# Tuning a nanobody against a TetR family regulator

The target, a TetR family transcriptional regulator from Amycolatopsis: MPEPVKGLRERKRLETHRALATTAVRLVAERGLDQVTVEDISAAAGVSPRTFFNYFASKEDAVVIAHADTAERTQRTIEKFLATPKEVSTPRAFVDALKEDFAQVDENREEWLGRMKAIQENATLHSRAVAMNHDTIAPMIEAIARRTGVDPKADLYPALVLSTLGGAVNAVLMLWYQHDGRMSALDLLDDAVELLLAGLPEPGGRAR

The starting nanobody: EVQLVESGGGLVQAGGSLRLSCVASGIDVESAWLAWYRQPPGNERDWVATISEYFILYADSVKGRFTVSRDNAKNTLYLQMNSLEPEDTATYYCWDIYGDIWGQGTLVTVSS

Co-folded model of the target and the binder:
């Protein structure tokens, strides 16, 4: 489904956010986090430092926050997930709902390689990336709970599914990065969910 | 049977405020998973905000200006819209996400 049509002001906001984020990722990947300032990012993106701070609280946020419309993307993922036929398993339905957003990894390969490099090289950025997903947790846990008919405060399943799939996404991005983004991130995500659904069988087993 | 009826739309000047209501029947707004959407003239519907028993989530374009709330005794969902801009001009809908039931909408026009 195509993205909603947006007004001119909103399009300019999303474009400026993306330009700042892309610039921050490129400079940090090239020079290292400690060698890049907000002034450097602002100048390279053609804006003032004041404009930078309208979009990001820090240079670290500019590296780890890929999208200005995170709340809208969360809502869209939830809607796709809940609309998936009940015959599809819950972990598969959730992964399928993420695919539109996750496709950006393959589509913006150079940006994502730079972002992964920056995160891998800087523990501070890793911690910040984890923190930035905090507001998505409760909506996604509730979506899984609603789909499966359980109480999210009493049943382990919704939080367990979300945490496990989060770990799978991380593993996919790490392997994708290790191969210089030459594998399909979407294909790796499909492989990961199939392995989870199979119960994480030993690789190669006795049939290698 | 689930029904949702929006009201409170109208004409307002830029910078102004407006409160929309969505009266529900057939579900309890206290525990329901409800959303506000809006459809600008000639455009597709845009998500505005979602509320459930456990969370409230706002689109970034309205965060800080719009507030969702509920009155459980009246079984009514509200959208308080402050600092309105011409880009907020749209027909506003409430939606029962789980039941996939939409209201008929209420028109908000923000003049410059």
């Amino acid at each position: 489904m195509p993205e909603p049509v947006k007004g001119l002001r909103e399009r300019k906001r999303l474009e400026t956010h993306r330009a700042l984020a892309t610039t921050a990722v490129r400079l940090v990947a090239e020079r290292g986090l400690d060698q890049v300032t907000v002034e450097d990012i602002s100048a390279a993106a053609g804006v003032s430092p004041r404009t930078f701070f309208n979009y990001f609280a820090s240079k670290e946020d500019a590296v780890v926050i890929a999208h200005a419309d995170t709340a809208e993307r969360t809502q869209r993922t939830i809607e796709k997930f809940l609309a998936t036929p009940k015959e599809v398993s819950t972990p598969r339905a959730f992964v399928d709902a993420l695919k539109e957003d996750f496709a950006q990894v393959d589509e913006n390969r150079e940006e994502w390689l730079g972002r992964m490099k920056a995160i891998q090289e800087n523990a501070t950025l890793h911690s910040r990336a984890v923190a930035m997903n905090h507001d998505t947790i409760a909506p996604m846990i509730e979506a899984i709970a609603r789909r499966t008919g359980v109480d999210p405060k009493a049943d382990l399943y919704p939080a367990l599914v979300l945490s496990t799939l989060g770990g799978a996404v991380n593993a996919v991005l790490m392997l994708w990065y290790q191969h210089d983004g030459r594998m399909s991130a979407l294909d790796l995500l499909d492989d990961a969910v199939e392995l989870l659904l199979a119960g994480l069988p030993e690789p190669g087993g006795r049939a290698r | 049977e689930v029904q949702l009826v929006e009201s409170g739309g109208g004409l307002v000047q830029a910078g102004g405020s407006l409160r929309l209501s969505c009266v529900a029947s057939g579900i309890d707004v206290e525990s329901a998973w409800l959303a506000w959407y809006r459809q600008p003239p000639g455009n597709e519907r845009d998500w505005v905000a979602t509320i459930s028993e456990y969370f409230i989530l706002y689109a970034d374009s309205v965060k800080g200006r719009f507030t969702v709330s509920r009155d459980n005794a009246k079984n009514t969902l509200y959208l308080q819209m402050n600092s309105l801009e011409p880009e907020d001009t749209a027909t506003y809908y409430c939606w029962d996400i789980y039941g996939d039931i939409w209201g008929q909408g209420t028109l908000v026009t923000v003049s410059s």

The site is largely helical. The binder's framework meets target Arg9 and the stretch from Ala71 to Glu79, while its CDR loops reach toward target Glu142, Arg146 and Lys153. Numbering runs sequentially along each chain, not by an antibody scheme. All structures and binding changes here are model predictions, not observations. Each mutant is made from, and compared with, the best design so far.

1. What does W33L/L57M do? Binder Trp33, in CDR1, packs against target Ile78, Leu82, Glu142, Ala143 and Arg146; binder Leu57, in CDR2, rests on target Ala71 and Thr74. Prediction: the mutant binds more tightly and becomes the best design so far. Leu33 keeps only Arg146, Met57 adds target Gln75, and binder Tyr98 gains target Leu82. Less crowding at 33 or methionine's longer reach could be responsible.

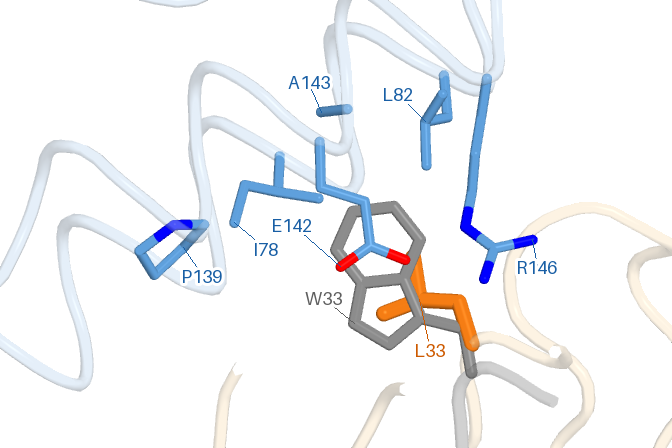
W33L near target Ile78, Leu82 and Arg146, with the old side chain gray, the new one orange and target residues blue. These views use one predicted model apiece and draw its polar contacts as dashes; the text counts only contacts that most of the models share.

2. How does Y54F/F55S fare? In CDR2, binder Tyr54 lies against target Glu142, Pro152 and Lys153, and binder Phe55 covers target Ala138, Pro139 and Glu142. Prediction: it binds far more weakly. Phe54 retains only Lys153, and Ser55 hardly reaches the target. The lost packing probably outweighs a new salt bridge from binder Glu53 to Lys153.

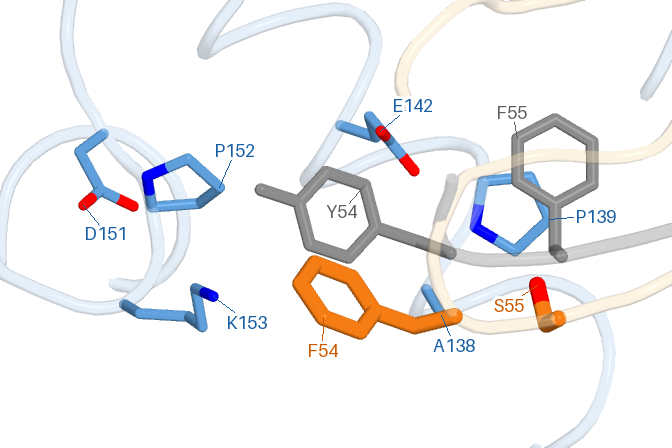
Y54F/F55S beside target Pro139, Glu142 and Lys153.

3. What about S52G/F55S? Binder Ser52, also in CDR2, hydrogen-bonds to target Glu142, which Phe55 packs against. Prediction: the pair enhances affinity and is carried forward. Gly52 scarcely touches Glu142, but the backbone at binder positions 53, 54 and 55 now hydrogen-bonds to it, as does the Ser55 side chain. Binder Tyr54 also bonds to target Asp151. Glycine may let the loop settle around the carboxylate.

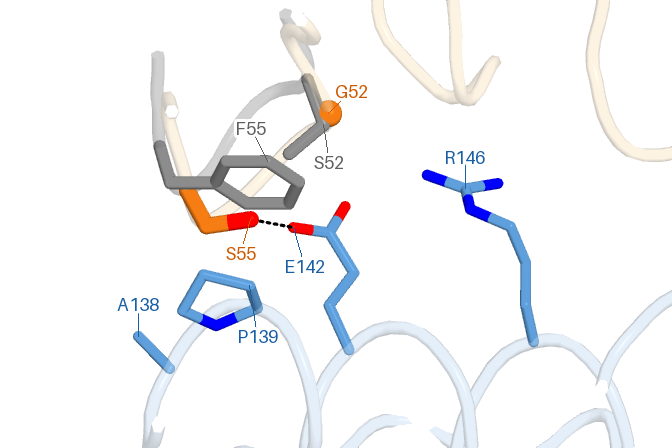
S52G/F55S with target Ala138, Pro139 and Glu142.

4. What happens with S31Y/Y54E? The backbone of binder Ser31, in CDR1, bonds to target Arg146, while Tyr54 engages target Glu142, Asp151, Pro152 and Lys153. Prediction: the mutant comes out far behind, in a different pose. Tyr31 has no stable contact, and Glu54 lands by target Glu72, Gln75, Arg76 and Glu79. Its negative charge may be unwelcome beside Glu142 and Asp151.

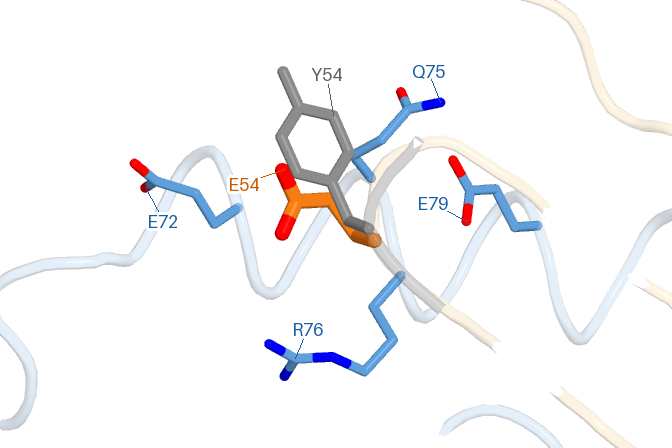
Y54E by target Glu72, Gln75, Arg76 and Glu79, with the old binder laid onto the new pose.

5. Does I97L matter? Binder Ile97, in CDR3, only grazes target Gln75, Glu79 and Leu82. Prediction: affinity is essentially unchanged, and Ile97 stays. Leu97 packs on Leu82 and binder Leu33 gains target Glu142, but binder Ser31 loses its bond to target Arg146. These shifts may cancel.

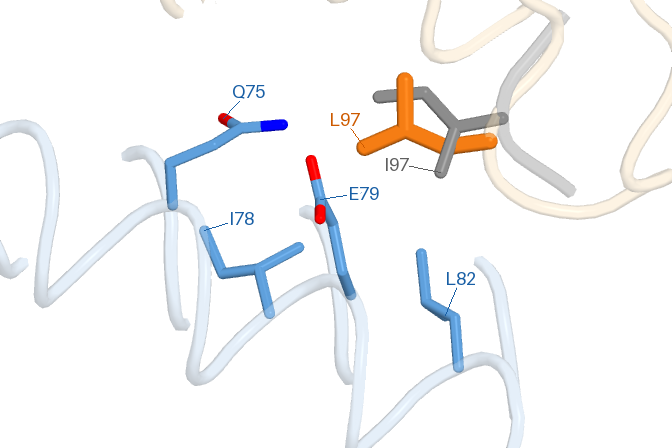
I97L near target Gln75, Glu79 and Leu82.

6. What does L33W/E53V bring? Binder Leu33 touches target Arg146, and the backbone of binder Glu53, in CDR2, bonds to target Glu142. Prediction: it greatly destabilizes the complex. Trp33 regains its broad packing and Val53 keeps the backbone bond, so the contacts do not explain the drop.

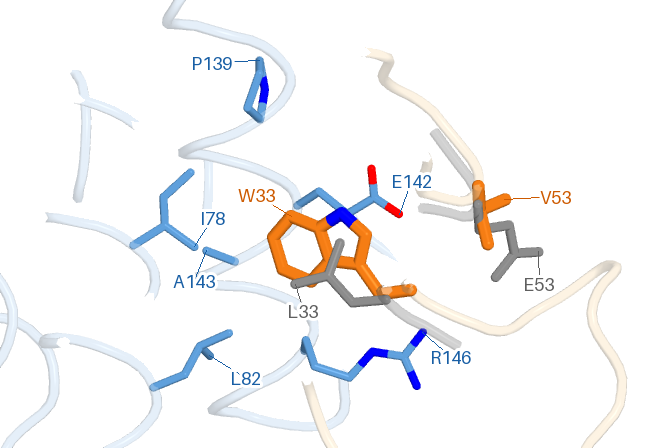
L33W/E53V with target Ile78, Leu82, Glu142 and Arg146.

7. How does G52Y compare? Binder Gly52 makes only glancing contact with target Glu142. Prediction: this mutant binds more weakly. Tyr52 bonds to target Gln75 and packs on Ile78, Pro139 and Glu142, but binder Tyr54 loses target Asp151 and binder Ser55 loses target Ala138. A side chain here probably disturbs the loop's fit.

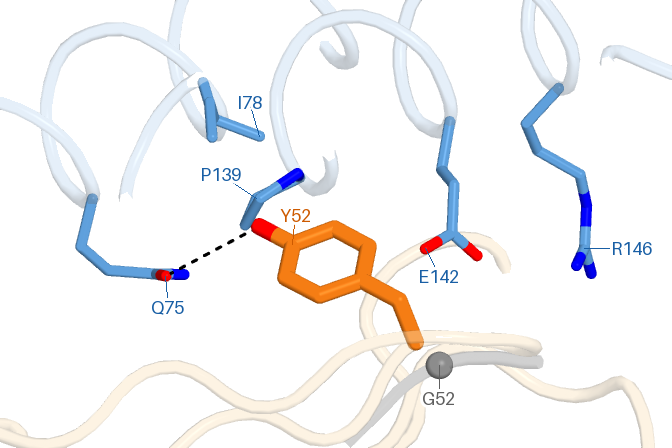
G52Y among target Gln75, Ile78, Pro139 and Glu142.

8. And S55Y? Binder Ser55 touches target Ala138 and Pro139 and hydrogen-bonds to Glu142 through both backbone and side chain. Prediction: the mutation stabilizes the complex, giving a new best design so far. Tyr55 packs on all three, and binder Met57 shifts from target Pro139 to Ala71. Ser55's hydrogen bonds vanish, as does binder Tyr54's to target Asp151, suggesting that the ring's coverage is worth more.

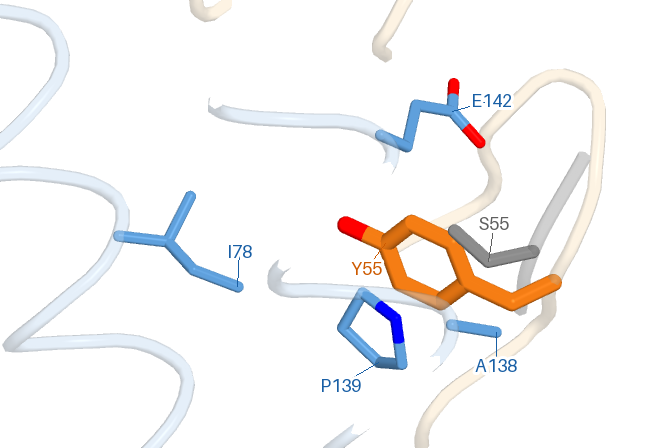
S55Y against target Ala138, Pro139 and Glu142.

9. What follows from Y54V/Y55I? Binder Tyr54 lies on target Glu142, Pro152 and Lys153, and binder Tyr55 on target Ala138, Pro139 and Glu142. Prediction: affinity falls sharply, and the model cannot place the nanobody reliably. Shorter, branched side chains may be poor substitutes for the rings, though no contacts can be trusted here.

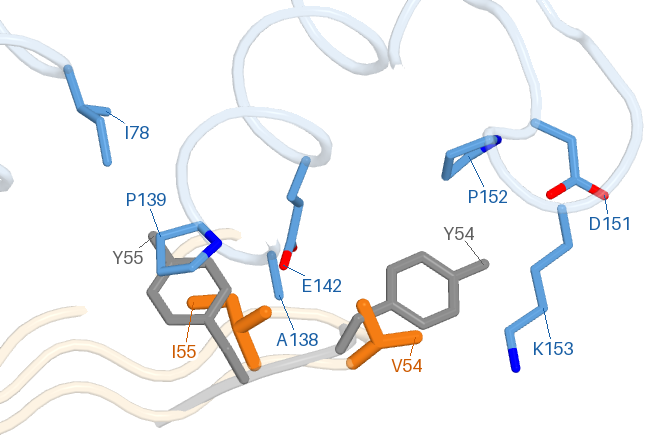
Y54V/Y55I with target Ala138, Pro139, Glu142 and Pro152.

10. Where does Y54F/Y55Q land? It alters the same binder tyrosines, which both touch target Glu142. Prediction: far behind. Phe54 and Gln55 keep the same partners, while binder Met57 trades target Ala71 for Pro139. That explains little; the missing hydroxyl at 54 or the missing ring at 55 could matter.

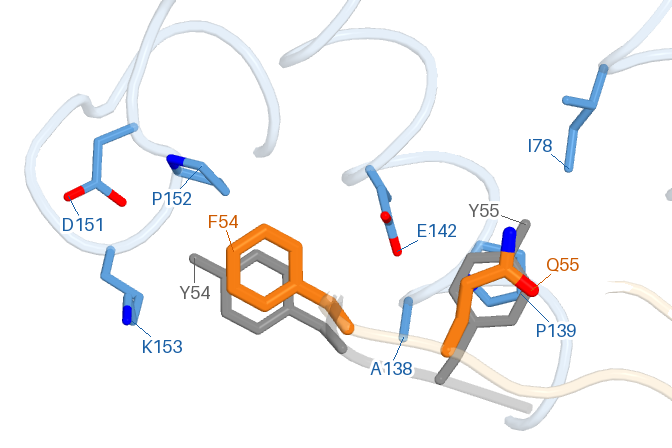
Y54F/Y55Q near target Pro139, Glu142, Pro152 and Lys153.

11. What is the effect of Y55L/M57V? Binder Tyr55 covers the patch around target Pro139, and binder Met57 spans target Ala71, Thr74 and Gln75. Prediction: binding is much weaker, with no dependable pose. Both replacements are smaller and may leave gaps, but that is conjecture.

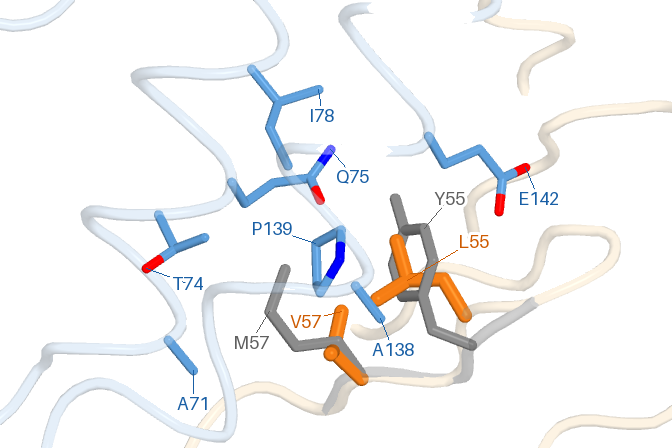
Y55L/M57V laid onto the earlier design's pose, with target Ala71, Thr74, Gln75 and Pro139.

12. How about G52S/M57L? These mutations restore starting residues where binder Gly52 sits near target Glu142 and binder Met57 reaches target Ala71, Thr74 and Gln75. Prediction: they reduce affinity greatly. Ser52 bonds to Glu142 again, but the backbone bonds from binder Glu53 and Tyr54 disappear, and Leu57 loses Gln75. A new salt bridge between binder Asp46 and target Lys6 apparently cannot compensate.

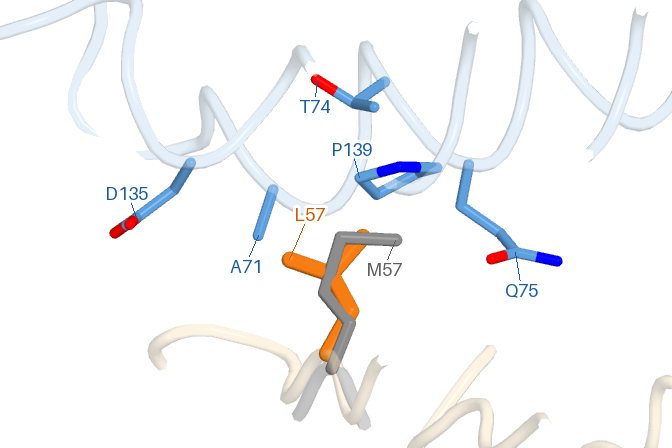
M57L beside target Ala71, Thr74 and Gln75.

13. What comes of Y55H/M57L? Binder Tyr55 rests on target Ala138, Pro139 and Glu142, and binder Met57 on target Ala71, Thr74 and Gln75. Prediction: the complex is strongly destabilized. His55 keeps its partners and adds hydrogen bonds to Glu142, while Leu57 again misses Gln75. Sharing M57L with the previous mutant casts suspicion on leucine, without isolating it.

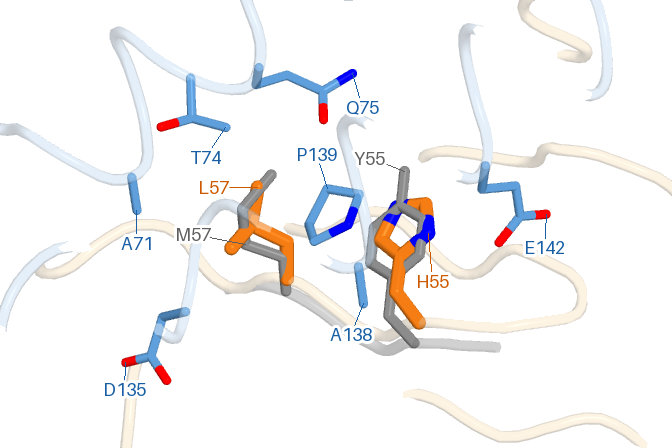
Y55H/M57L with target Thr74, Gln75, Pro139 and Glu142.

14. What does L33F/Y98R change? Binder Leu33 leans on target Arg146; binder Tyr98, in CDR3, packs on target Leu82 and bonds to Lys86. Prediction: the mutant binds more weakly. Phe33 adds target Ile78 and Leu82, but Arg98 gives up both of tyrosine's contacts and sits against Arg146. Charge repulsion is a plausible cause, as is bulk at 33.

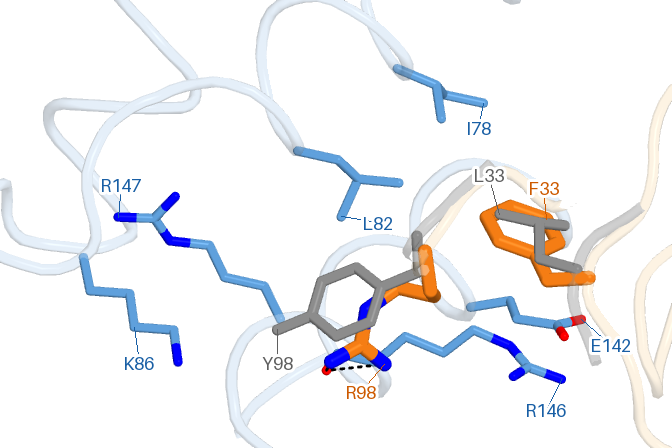
L33F/Y98R near target Leu82, Lys86 and Arg146.

15. How does L33I/E53P perform? Binder Leu33 contacts target Arg146, and binder Glu53 offers a backbone bond to target Glu142. Prediction: it comes out about level and is not adopted. Ile33 adds Glu142 and Ala143, and Pro53, lacking an amide hydrogen, packs on Glu142 instead. Binder Met57 and Ile97 gain packing, while binder Ser31, Ala59 and Tyr98 lose contacts, perhaps an even trade.

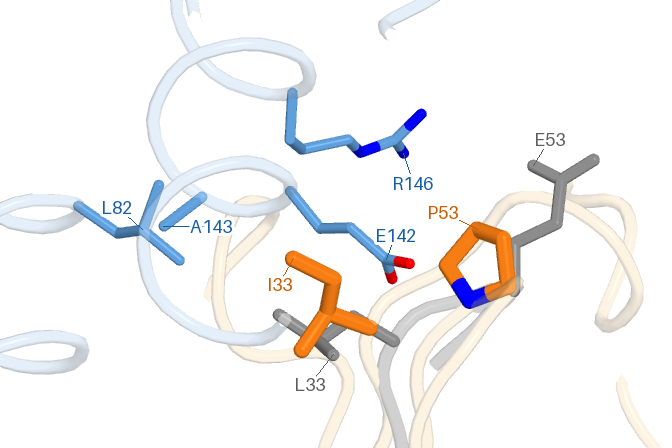
L33I/E53P beside target Glu142, Ala143 and Arg146.

The best design overall is mutant 8, which carries W33L/S52G/F55Y/L57M. It has a confidently modelled interface and is predicted to bind far more tightly than the starting nanobody.

Its sequence: EVQLVESGGGLVQAGGSLRLSCVASGIDVESALLAWYRQPPGNERDWVATIGEYYIMYADSVKGRFTVSRDNAKNTLYLQMNSLEPEDTATYYCWDIYGDIWGQGTLVTVSS

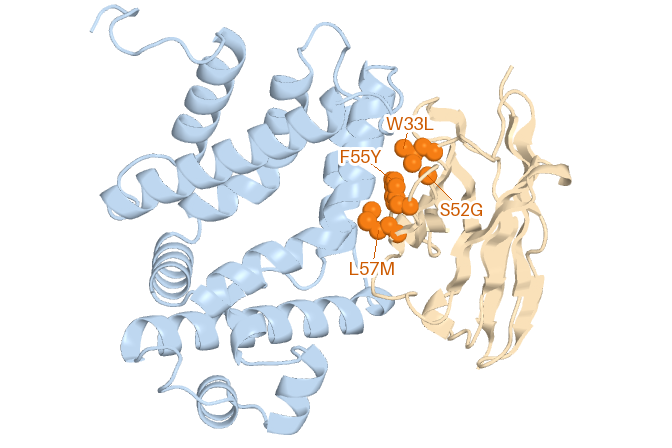
The whole final complex, with the target pale blue, the binder pale orange and side chains that differ from the start as orange spheres.

So what does this target want? The predictions favor a CDR2 fitted around target Glu142: glycine at binder position 52, backbone hydrogen bonds from 53 and 54, tyrosine at 54 against target Pro152 and Lys153, and tyrosine at 55 over target Ala138 and Pro139. They also favor methionine at binder 57, reaching target Gln75, and a medium aliphatic residue at binder 33, beside target Arg146. Only the preferences at 52 and 55 have support from single mutations.

Binder Tyr98 adds contacts with target Leu82 and Lys86. Binder Tyr37, Trp47, Thr50 and Trp95 hold the target's Ala71–Glu79 stretch, and binder Glu87 pairs with target Arg9, though these five were never varied.

The predictions argue against bulk at binder 52 and, more tentatively, against aromatics at 33, replacing Tyr54, shortening Met57 or placing a positive charge at 98. Extra contacts alone are a poor guide: several mutants gain them and still come out behind in the prediction.